Target, a bacterial DUF5659 domain-containing protein: MKTKDFGISCLLASHRCEMTGHELDQRGQVWIEFRDTDLTRKLEREFFSGTATVNLADYLSAYKNIKTLIFNLRRQAYGDQEYELHRRPANI

Starting binder, an antibody Fv: VH: QVQLVQSGAEVKKPGSSVKVSCKASGGNVISDDLIWVRQAPGQGLEWMGRIILLFGNPNYAQKFQGRVTITADKSTTTAYMELSSLRSEDTAVYYCARTIPRSFSHPLEDWGQGTLVTVSS VL: DIQMTQSPSTLSASVGDRVTITCRASQSVSTRLAWYQQKPGKAPKLLIYKASTLQSGVPSRFSGSGSGTEFTLTISSLQPDDFATYYCQQSDDGRYTFGQGTKLEIK

Folding the sequences together gives this model.
């Protein structure tokens, strides 16, 4: 399962779903891949239905780790100066 | 520039265990995969397992499942590979390598110097 | 785990030749394939990633192609420094597998 949604990524990481890969696309968006399981599919459904739950401490840890991953992928791909150029969301 | 420095060569007896360290330095490596690969004398490259330092979740090659344990200390950016129940065929150079995931291809860009582990009676 | 099969196992060639090395995956790995060069007593060196992307500092005579299950490394005009062993490596689903290697020899 691939997603660019920060919320879904944090939810899956909070439940210790296995991250199998990540990619920076040509628009500067980070896609994260999780191993496709019954749990990842269930959590995605619950996210969109508004019924997903998570331990607050686990979510805050996942939030920090996912944010760090995204920052480092962009910095490594673009360098410090170019990272600032590509950092902005496409819909600013 | 990232550098991977491994622990020194070891001589082990059959049935014992070995633990090899790999310290990553130079640059921001916390979000990278560290991968363990071995090469027996005159043989090819063989993947053993990987760990993401940031998340600490190891995953192992099927051949080594149950004998290998990969751990990490993200505060020191060091990964460890422990191989148990050593046999003579485990004599090899053990490499750690680093990937920066790009487009899900996960190339092994940086390699450690290798650690020779000799298993002999 | 996905099996990777290289051919040929050994290749003899002369300086200036065009050579090709093939790698076949037991199931699709998309473009999640890398090529490495290894010389005796040294760690492998990355040549190509994402099947066809040349690593920085690698000479342009090296090229890669393919997707899915079949991949090719090509050296367009062989140089003395290119005699080495070459490995393909897949990285699908957070797992890694190497081909058995292809030894490229002078003759």
């Amino acid at each position: 399962m691939k997603t660019k949604d920060f919320g879904i990524s944090c939810l899956l990481a909070s439940h210790r779903c296995e991250m199998t890969g990540h990619e920076l696309d040509q628009r500067g968006q980070v896609w994260i891949e999780f191993r496709d399981t019954d749990l990842t599919r269930k959590l995605e459904r619950e996210f969109f239905s508004g019924t997903a739950t998570v331990n607050l401490a686990d979510y805050l840890s996942a939030y920090k780790n996912i944010k760090t991953l995204i920052f480092n992928l962009r910095r490594q791909a673009y360098g410090d100066q170019e990272y600032e150029l590509h950092r902005r969301p496409a819909n600013i | 520039q990232v550098q991977l420095v491994q622990s020194g060569a070891e001589v082990k007896k059959p049935g014992s265990s070995v633990k090899v360290s790999c310290k990553a330095s130079g640059g921001n490596v916390i979000s990278d995969d560290l991968i363990w690969v071995r090469q027996a004398p005159g043989q090819g490259l063989e993947w053993m397992g990987r760990i993401i330092l940031l998340f600490g979740n190891p995953n192992y090659a099927q051949k080594f499942q149950g004998r290998v344990t990969i751990t990490a200390d993200k505060s020191t950016t060091t990964a460890y590979m422990e191989l148990s129940s050593l046999r003579s065929e485990d004599t090899a150079v053990y490499y750690c390598a680093r990937t920066i995931p790009r487009s899900f291809s996960h190339p092994l860009e940086d390699w450690g110097q290798g650690t020779l582990v000799t298993v002999s009676s | 785990d996905i099996q990777m099969t290289q051919s040929p196992s050994t290749l003899s060639a002369s300086v200036g030749d065009r050579v090709t090395i093939t790698c076949r995956a037991s199931q699709s790995v998309s473009t999640r394939l890398a090529w490495y060069q290894q010389k005796p007593g040294k760690a492998p060196k990355l040549l190509i990633y994402k099947a066809s992307t040349l690593q920085s500092g690698v000479p342009s005579r090296f090229s890669g192609s393919g997707s899915g299950t079949e991949f090719t490394l090509t050296i367009s005009s062989l140089q003395p420094d290119d005699f080495a062993t070459y490995y393909c490596q897949q990285s699908d689903d957070g797992r890694y597998t190497f081909g058995q290697g292809t030894k490229l020899e002078i003759k």

The site spans helices (notably Ala13 and Asn65 to Gln76), strands (including Lys2, Thr20 to Glu23 and Glu33) and loops (Arg16 to Met19, and Arg35). Target residues have no prefix, while H: and L: mark the binder's heavy and light chains, each numbered sequentially.

Initially, H:Asn28, H:Ser31 and H:Leu54 meet the helical surface, H:Phe55 covers Met19, and H:Phe104 lies across the strands. Each trial modifies the parent, the best design so far. All structures and outcomes here are model predictions rather than experimental results.

## Trial 1

What's the binding verdict on tryptophan in place of H:Asn28, isoleucine in place of H:Phe55 and aspartate in place of H:Ser103?

Result: Unfavorable, with weaker predicted binding. In the parent, H:Asn28 hydrogen-bonds to Asn72 and Gln76, and H:Phe55 rests against Met19, Asn65 and Ile66. The variant cannot be placed reliably, so its contacts are unknown.

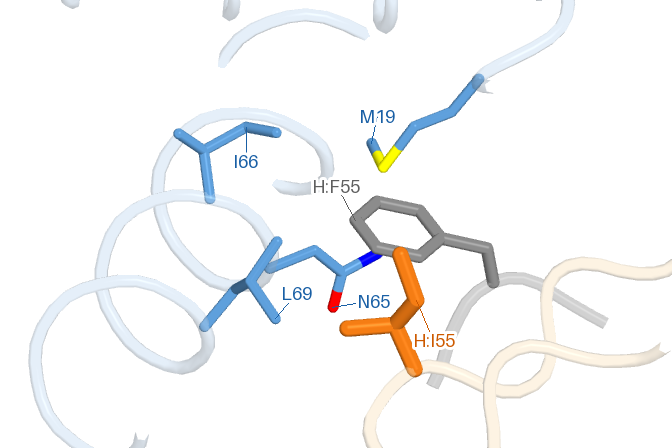
Isoleucine (orange) in place of H:Phe55 (gray), with target residues Met19, Asn65, Ile66 and Leu69 (blue). Each close-up shows one of several predicted models, with close polar atoms joined by dashes; only those that persist from model to model count as bonds in the text.

## Trial 2

Good or bad for binding: valine in place of H:Leu54, tyrosine in place of H:Phe55 and glycine in place of H:Arg102?

Result: Good, by prediction, and this becomes the parent. Tyrosine packs against Ala13 and Met19 and hydrogen-bonds to the Cys17 backbone, plausibly through the hydroxyl that phenylalanine lacks. Valine keeps leucine's helix contacts and adds a backbone hydrogen bond to Asn65. Glycine replaces an arginine that had no stable contact. Elsewhere, H:Ser31 and H:Asn57 gain hydrogen bonds while H:Arg50 loses its Glu18 salt bridge. No single substitution can be credited.

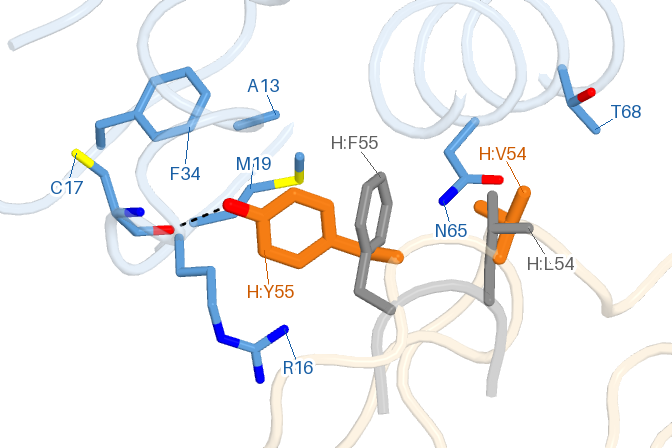
Tyrosine at H:55 and valine at H:54, with Ala13, Cys17, Met19 and Asn65.

## Trial 3

True or false: leucine in place of H:Val29, asparagine in place of H:Ser31 and methionine in place of H:Phe104 would boost affinity?

Result: False; predicted affinity goes down. The phenylalanine ring contacts Lys2, Gly21, His22, Glu23, Trp31 and Glu33, whereas methionine keeps only Glu23. Asparagine loses serine's backbone hydrogen bond to His22, and leucine finds no lasting partner.

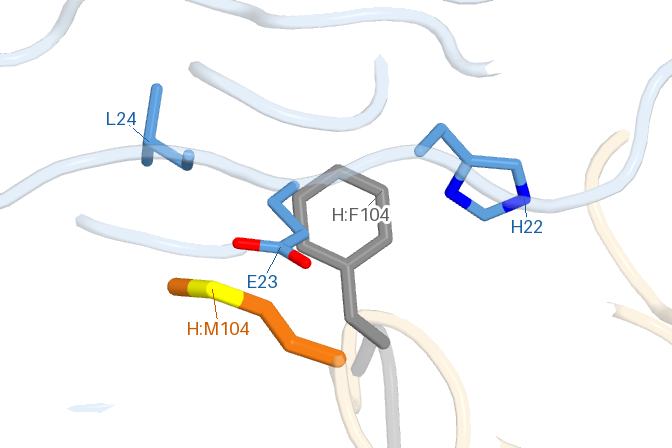
Methionine at H:104 with His22, Glu23 and Leu24, the parent overlaid on the new pose.

## Trial 4

What are tyrosine in place of H:Asn59, threonine in place of H:Phe104 and tyrosine in place of L:Arg95 likely to do to binding?

Result: They are expected to diminish it. Threonine retains only Glu23 from the ring's broad footprint, and L:Asp93 loses its salt bridge to Arg35. These losses may outweigh a new hydrogen bond from H:Tyr59 to the Met19 backbone and the restored pairing of H:Arg50 with Glu18.

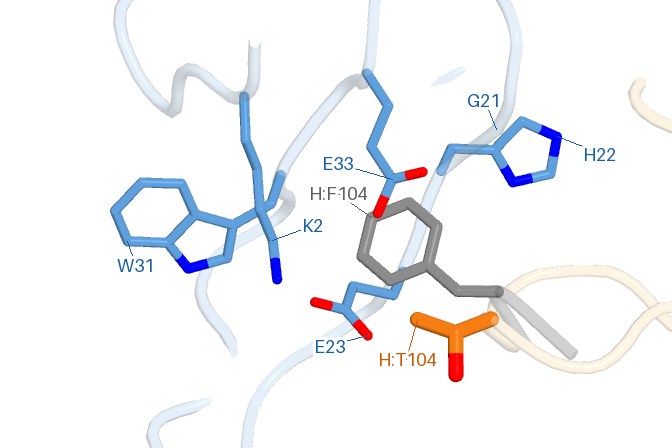
Threonine at H:104, with Lys2, His22, Glu23 and Trp31.

## Trial 5

Would ordering tryptophan in place of H:Arg50, leucine in place of H:Phe104 and histidine in place of L:Arg95 give a better binder?

Result: No, a far worse one is predicted, with no dependable binding geometry. The parent's H:Arg50 hydrogen-bonds to the Met19 backbone, which rigid tryptophan may be unable to reach. The other substitutions put packing against the strands and Arg35 at risk.

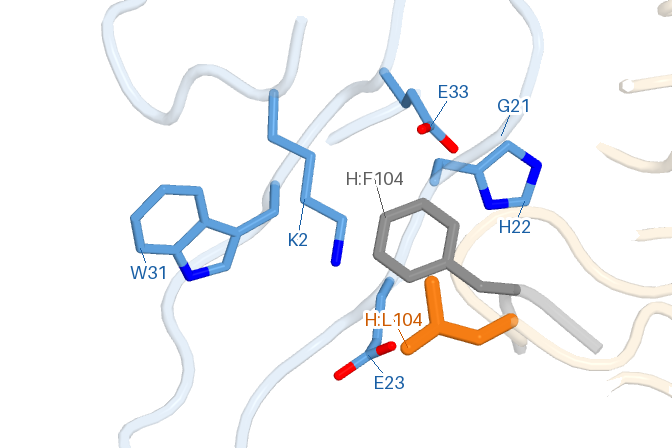
Leucine at H:104, overlaid on the parent's pose, with His22, Glu23 and Trp31.

## Trial 6

Do lysine in place of H:Tyr55, serine in place of L:Gly94 and tyrosine in place of L:Arg95 affect binding?

Result: They seem to: modelled binding weakens sharply. The new contacts are unresolved, but lysine would bring a charge to the nonpolar Ala13 and Met19, a plausible penalty. In the parent, L:Gly94 only grazes Thr20, and L:Arg95 leans on Arg35.

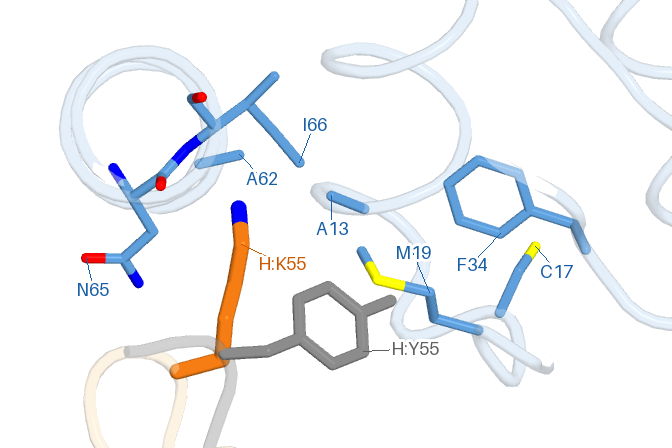
Lysine at H:55, overlaid on the parent's pose, with Ala13, Cys17 and Met19.

## Trial 7

What's the verdict on asparagine in place of H:Ser31, methionine in place of H:Phe104 and arginine in place of H:His106?

Result: Favorable, with stronger predicted binding, and all three carry forward. Asparagine keeps the backbone hydrogen bond to His22, packs against that residue and bonds to the Leu69 backbone. Methionine makes no persistent contact, and arginine loses histidine's bond to Thr20, so contacts explain the gain only partly. Trial 3 shares two of these substitutions, which suggests that H:Leu29 hurts there, H:Arg106 helps here, or both.

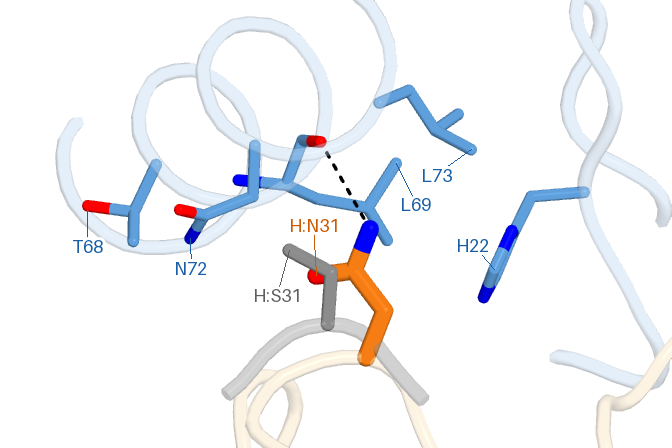
Asparagine at H:31, with His22, Leu69 and Asn72.

## Trial 8

Good or bad for binding: isoleucine in place of H:Arg50, asparagine in place of H:Val54 and glutamine in place of H:Tyr55?

Result: Very bad, as computed, and no reliable complex emerges. Isoleucine's side chain cannot supply arginine's hydrogen bond to Met19. The polar amides are probably poor replacements for valine against Leu69 and for an aromatic ring against Met19.

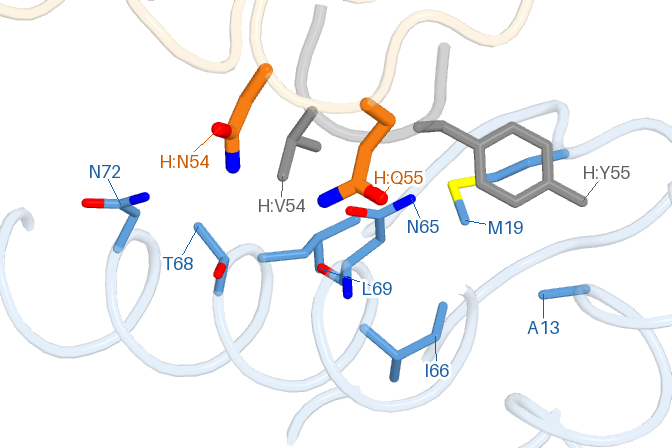
Glutamine at H:55 and asparagine at H:54, overlaid on the parent's pose, with Met19 and Leu69.

## Trial 9

True or false: arginine in place of H:Val54, glutamate in place of H:Tyr55 and threonine in place of L:Arg95 would raise affinity?

Result: False; predicted affinity falls steeply, and the placement is uncertain. Burying charges against Leu69 and Met19 is probably costly. Threonine also cannot keep the salt bridge that L:Arg95 makes with Glu18 in this parent.

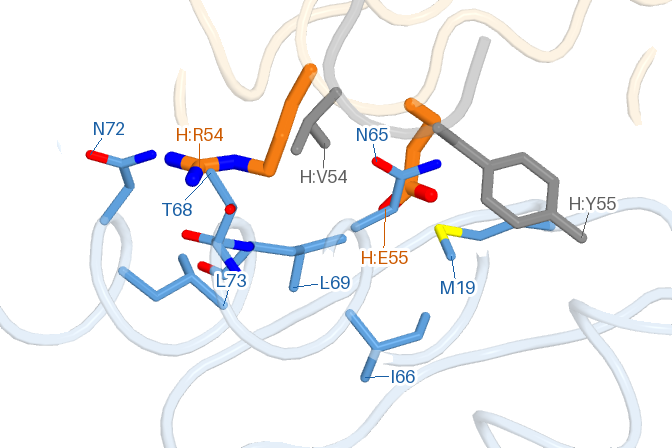
Glutamate at H:55 and arginine at H:54, overlaid on the parent's pose, with Met19 and Leu69.

## Trial 10

What are phenylalanine in place of H:Arg50, valine in place of H:Ile100 and serine in place of H:Gly102 likely to do?

Result: Likely diminish binding, according to the model. Phenylalanine merely brushes Met19, where arginine makes a hydrogen bond. H:100 and H:102 contact little before or after. Although H:Asn59 and H:Met104 gain contacts, H:Asn57 loses a bond to Arg16 and L:Arg95 its bridge to Glu18, suggesting a looser hold on that loop.

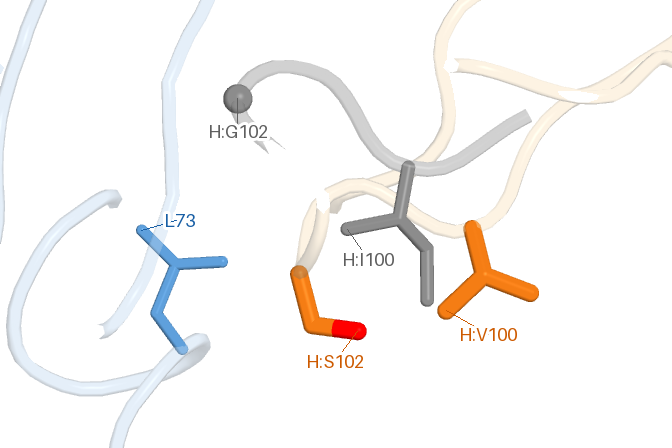
Serine at H:102 and valine at H:100 with Leu73, the parent overlaid on the new pose.

## Trial 11

Would aspartate in place of H:Asn31, alanine in place of H:Val54 and glycine in place of H:Asn59 give a better binder?

Result: No, the prediction is a much worse binder, without a trustworthy pose. Aspartate's side chain cannot donate a hydrogen bond to the Leu69 backbone as asparagine's can. Alanine and glycine presumably give up packing against the helix and Glu18, respectively.

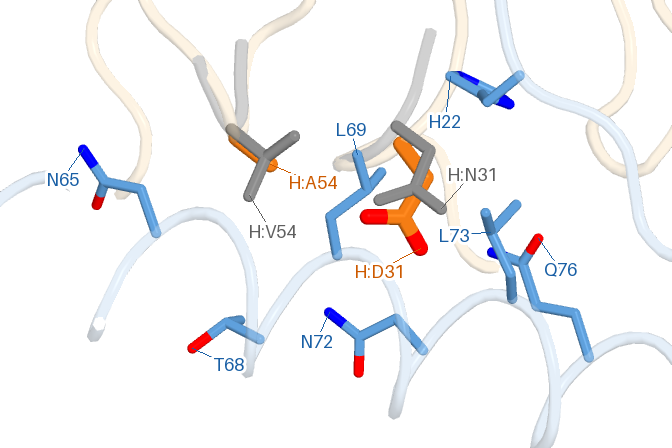
Aspartate at H:31 and alanine at H:54, with His22, Thr68 and Leu69.

## Trial 12

Do histidine in place of H:Gly102 and aspartate in place of L:Arg95 affect binding?

Result: Apparently so: predicted binding weakens greatly. With no clear pose, the reasons are conjecture. Glycine skims Thr20 to Glu23, where a ring may not fit, and aspartate could turn attraction to Glu18 into repulsion, even though it removes a positive charge near Arg35.

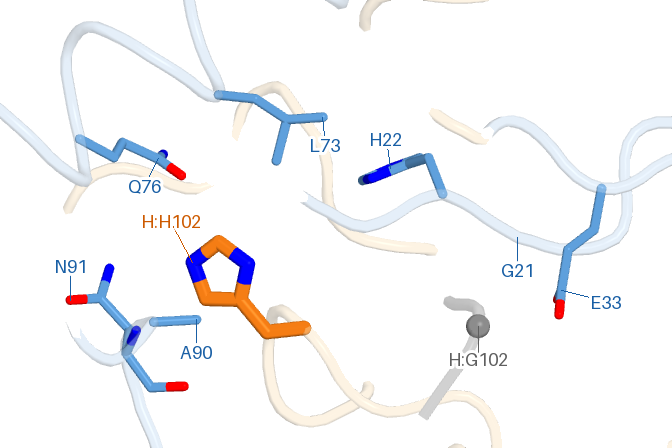
Histidine at H:102, overlaid on the parent's pose, with Gly21, His22 and Leu73.

## Trial 13

What's the verdict on tyrosine in place of H:Asn28, leucine in place of H:Ile52 and phenylalanine in place of H:Tyr55?

Result: Unfavorable, with weaker computed binding. H:Tyr28 gains contacts with Arg75, and leucine still meets Met19. Phenylalanine, however, trades Ala13 and the Cys17 hydrogen bond for Asn65 and Ile66, while H:Val54 loses Leu69. Together with trial 2, this suggests that the hydroxyl at H:55 matters, though neither trial isolates it.

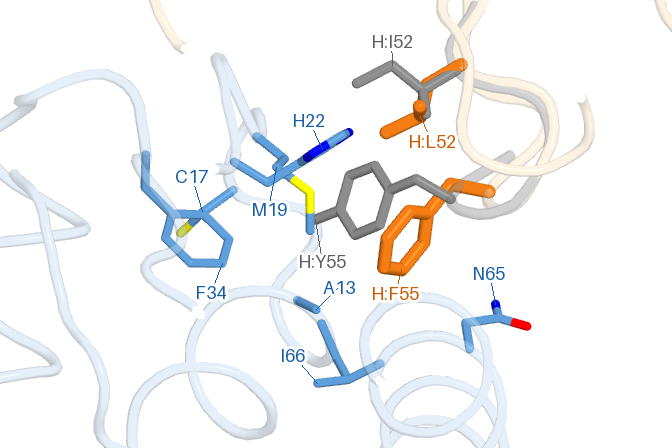
Phenylalanine at H:55 and leucine at H:52, with Ala13, Cys17 and Met19.

## Trial 14

Good or bad for binding: isoleucine in place of H:Pro101 and alanine in place of H:Gly102?

Result: Bad, by prediction. Isoleucine keeps proline's His22 contact and adds Leu73, but alanine lies near the helix rather than the strands. H:Asn31 loses its backbone bond to His22, and H:Ile30 its packing against Asn72. Proline and glycine may maintain a useful loop shape.

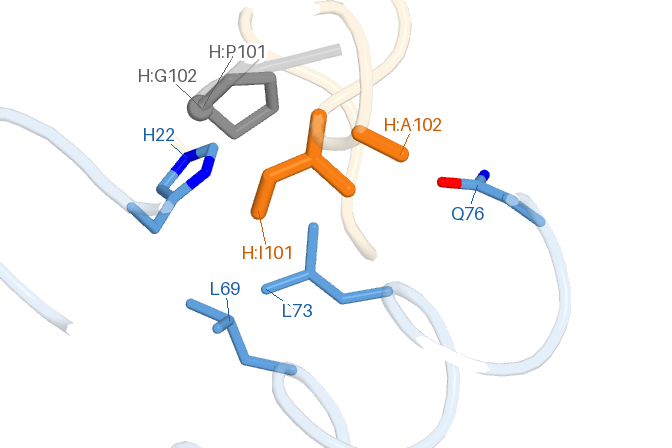
Isoleucine at H:101 and alanine at H:102 with His22 and Leu73, the parent overlaid on the new pose.

## Trial 15

True or false: lysine in place of H:Arg50, aspartate in place of H:Asn57 and lysine in place of H:Asn59 would boost affinity?

Result: False; expected affinity drops a long way, and the binder has no convincing placement. The new charges look complementary to Arg16 and Glu18, but they may not compensate for disturbing the hydrogen bonds that H:Arg50 and H:Asn57 make to this loop's backbone.

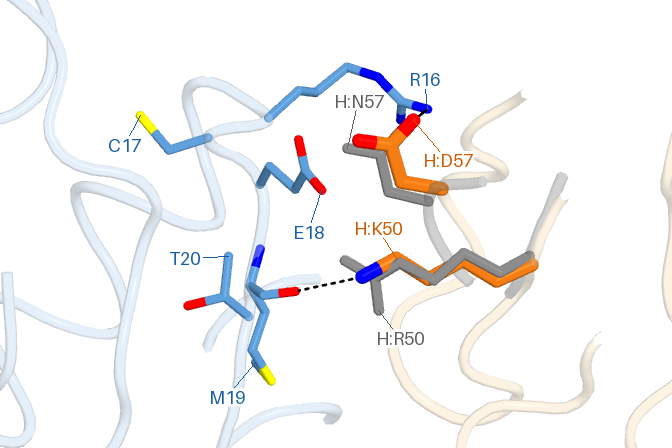
Lysine at H:50 and aspartate at H:57, with Arg16, Glu18 and Met19.

## Trial 16

What are serine in place of H:Asn28, glutamine in place of H:Tyr55 and tyrosine in place of L:Arg95 likely to do?

Result: They are predicted to diminish binding severely, leaving the geometry unresolved. H:Asn28 bonds to Gln76 through its backbone, which serine could also do. Losing the ring against Met19 and the salt bridge to Glu18 seems the likelier cause.

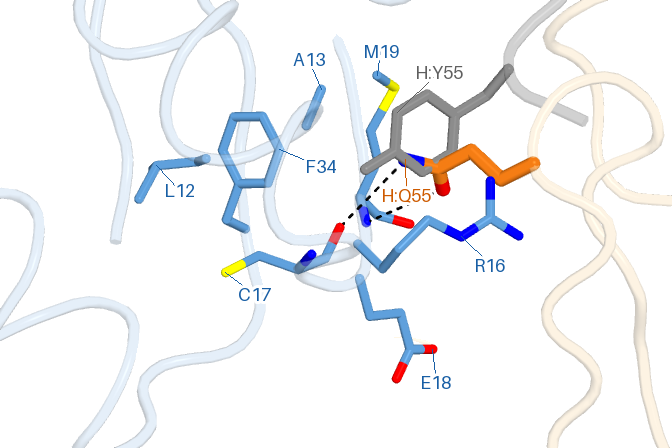
Glutamine at H:55, with Ala13, Cys17 and Met19.

## Trial 17

Would glutamine in place of H:Ile52, arginine in place of H:Asn57 and glutamate in place of H:Pro101 give a better binder?

Result: No, a far worse one in the model, with contacts too uncertain to read. Glutamine may spoil nonpolar packing against Met19, arginine could repel Arg16, and glutamate removes the rigid ring resting on His22.

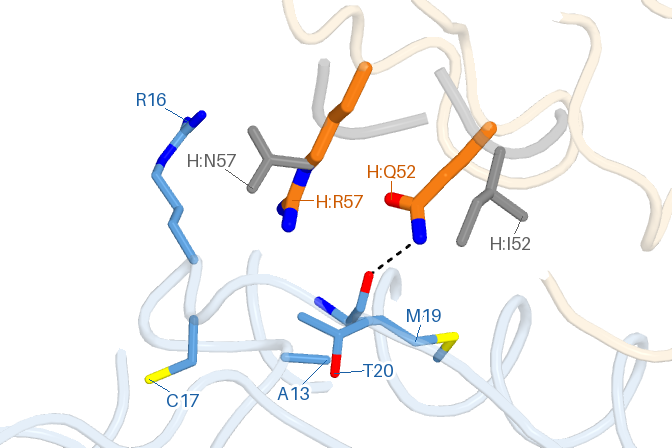
Arginine at H:57 and glutamine at H:52, with Arg16 and Met19.

## Trial 18

Do tryptophan in place of H:Asn57 and methionine in place of H:Leu108 affect binding?

Result: They seem to: predicted binding improves, and both are kept. Tryptophan exchanges asparagine's hydrogen bonds to Arg16 for packing against it, possibly a cation–π interaction. Neither residue at H:108 holds a steady contact, while H:Gly102 gains a backbone-to-backbone hydrogen bond with Thr20. The two substitutions' contributions cannot be separated.

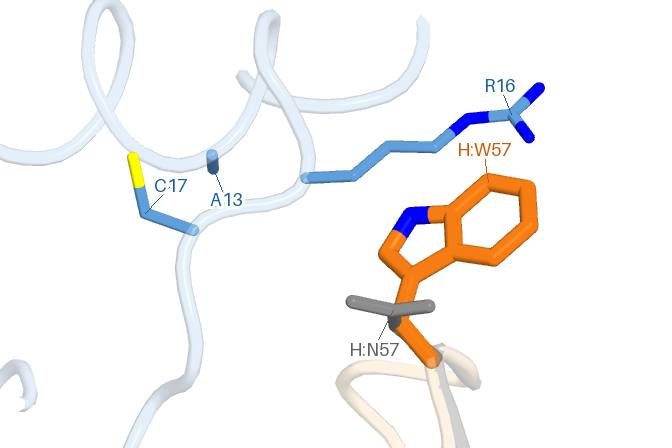
Tryptophan at H:57, with Ala13, Arg16 and Cys17.

## What the target wants

The best design combines trials 2, 7 and 18: VH: QVQLVQSGAEVKKPGSSVKVSCKASGGNVINDDLIWVRQAPGQGLEWMGRIILVYGWPNYAQKFQGRVTITADKSTTTAYMELSSLRSEDTAVYYCARTIPGSMSRPMEDWGQGTLVTVSS VL: DIQMTQSPSTLSASVGDRVTITCRASQSVSTRLAWYQQKPGKAPKLLIYKASTLQSGVPSRFSGSGSGTEFTLTISSLQPDDFATYYCQQSDDGRYTFGQGTKLEIK

It is predicted to bind far better than the start, with moderate confidence in its interface.

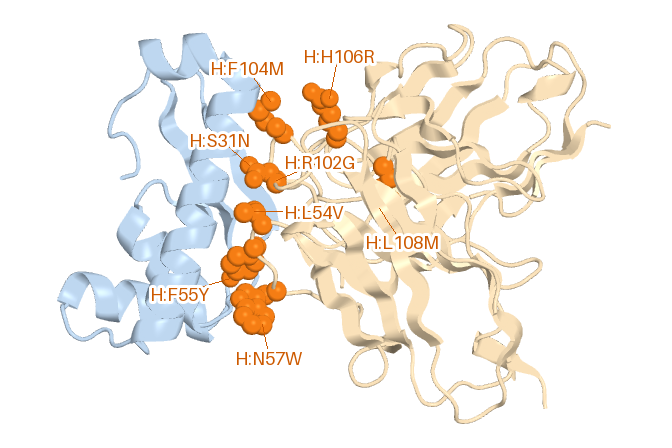
The final complex, with the target pale blue, the binder pale orange and changed side chains as orange spheres.

The predictions favor a close hold on the loop from Arg16 to Met19. That means tyrosine at H:55 for packing plus a hydrogen bond, tryptophan at H:57 against Arg16, and a nonpolar residue at H:52 against Met19. Arginines at H:50 and L:95 engage the Met19 backbone and Glu18, respectively.

Against the helix, they favor compact, nonpolar valine at H:54 and a hydrogen-bond donor such as asparagine at H:31. Along the strands, they favor H:Pro101 followed by H:Gly102, with H:Ser103 bonding to Glu23 and L:Arg32 pairing with Glu33. The ring at H:104 can be spared in some combinations.

Because substitutions come in groups, each preference is an inference. On that basis, the predictions argue against charged or amide side chains at H:54 and H:55, replacing H:Arg50 or L:Arg95, enlarging H:Gly102, and trading hydrogen bonds to the target's backbone for charges that merely look complementary.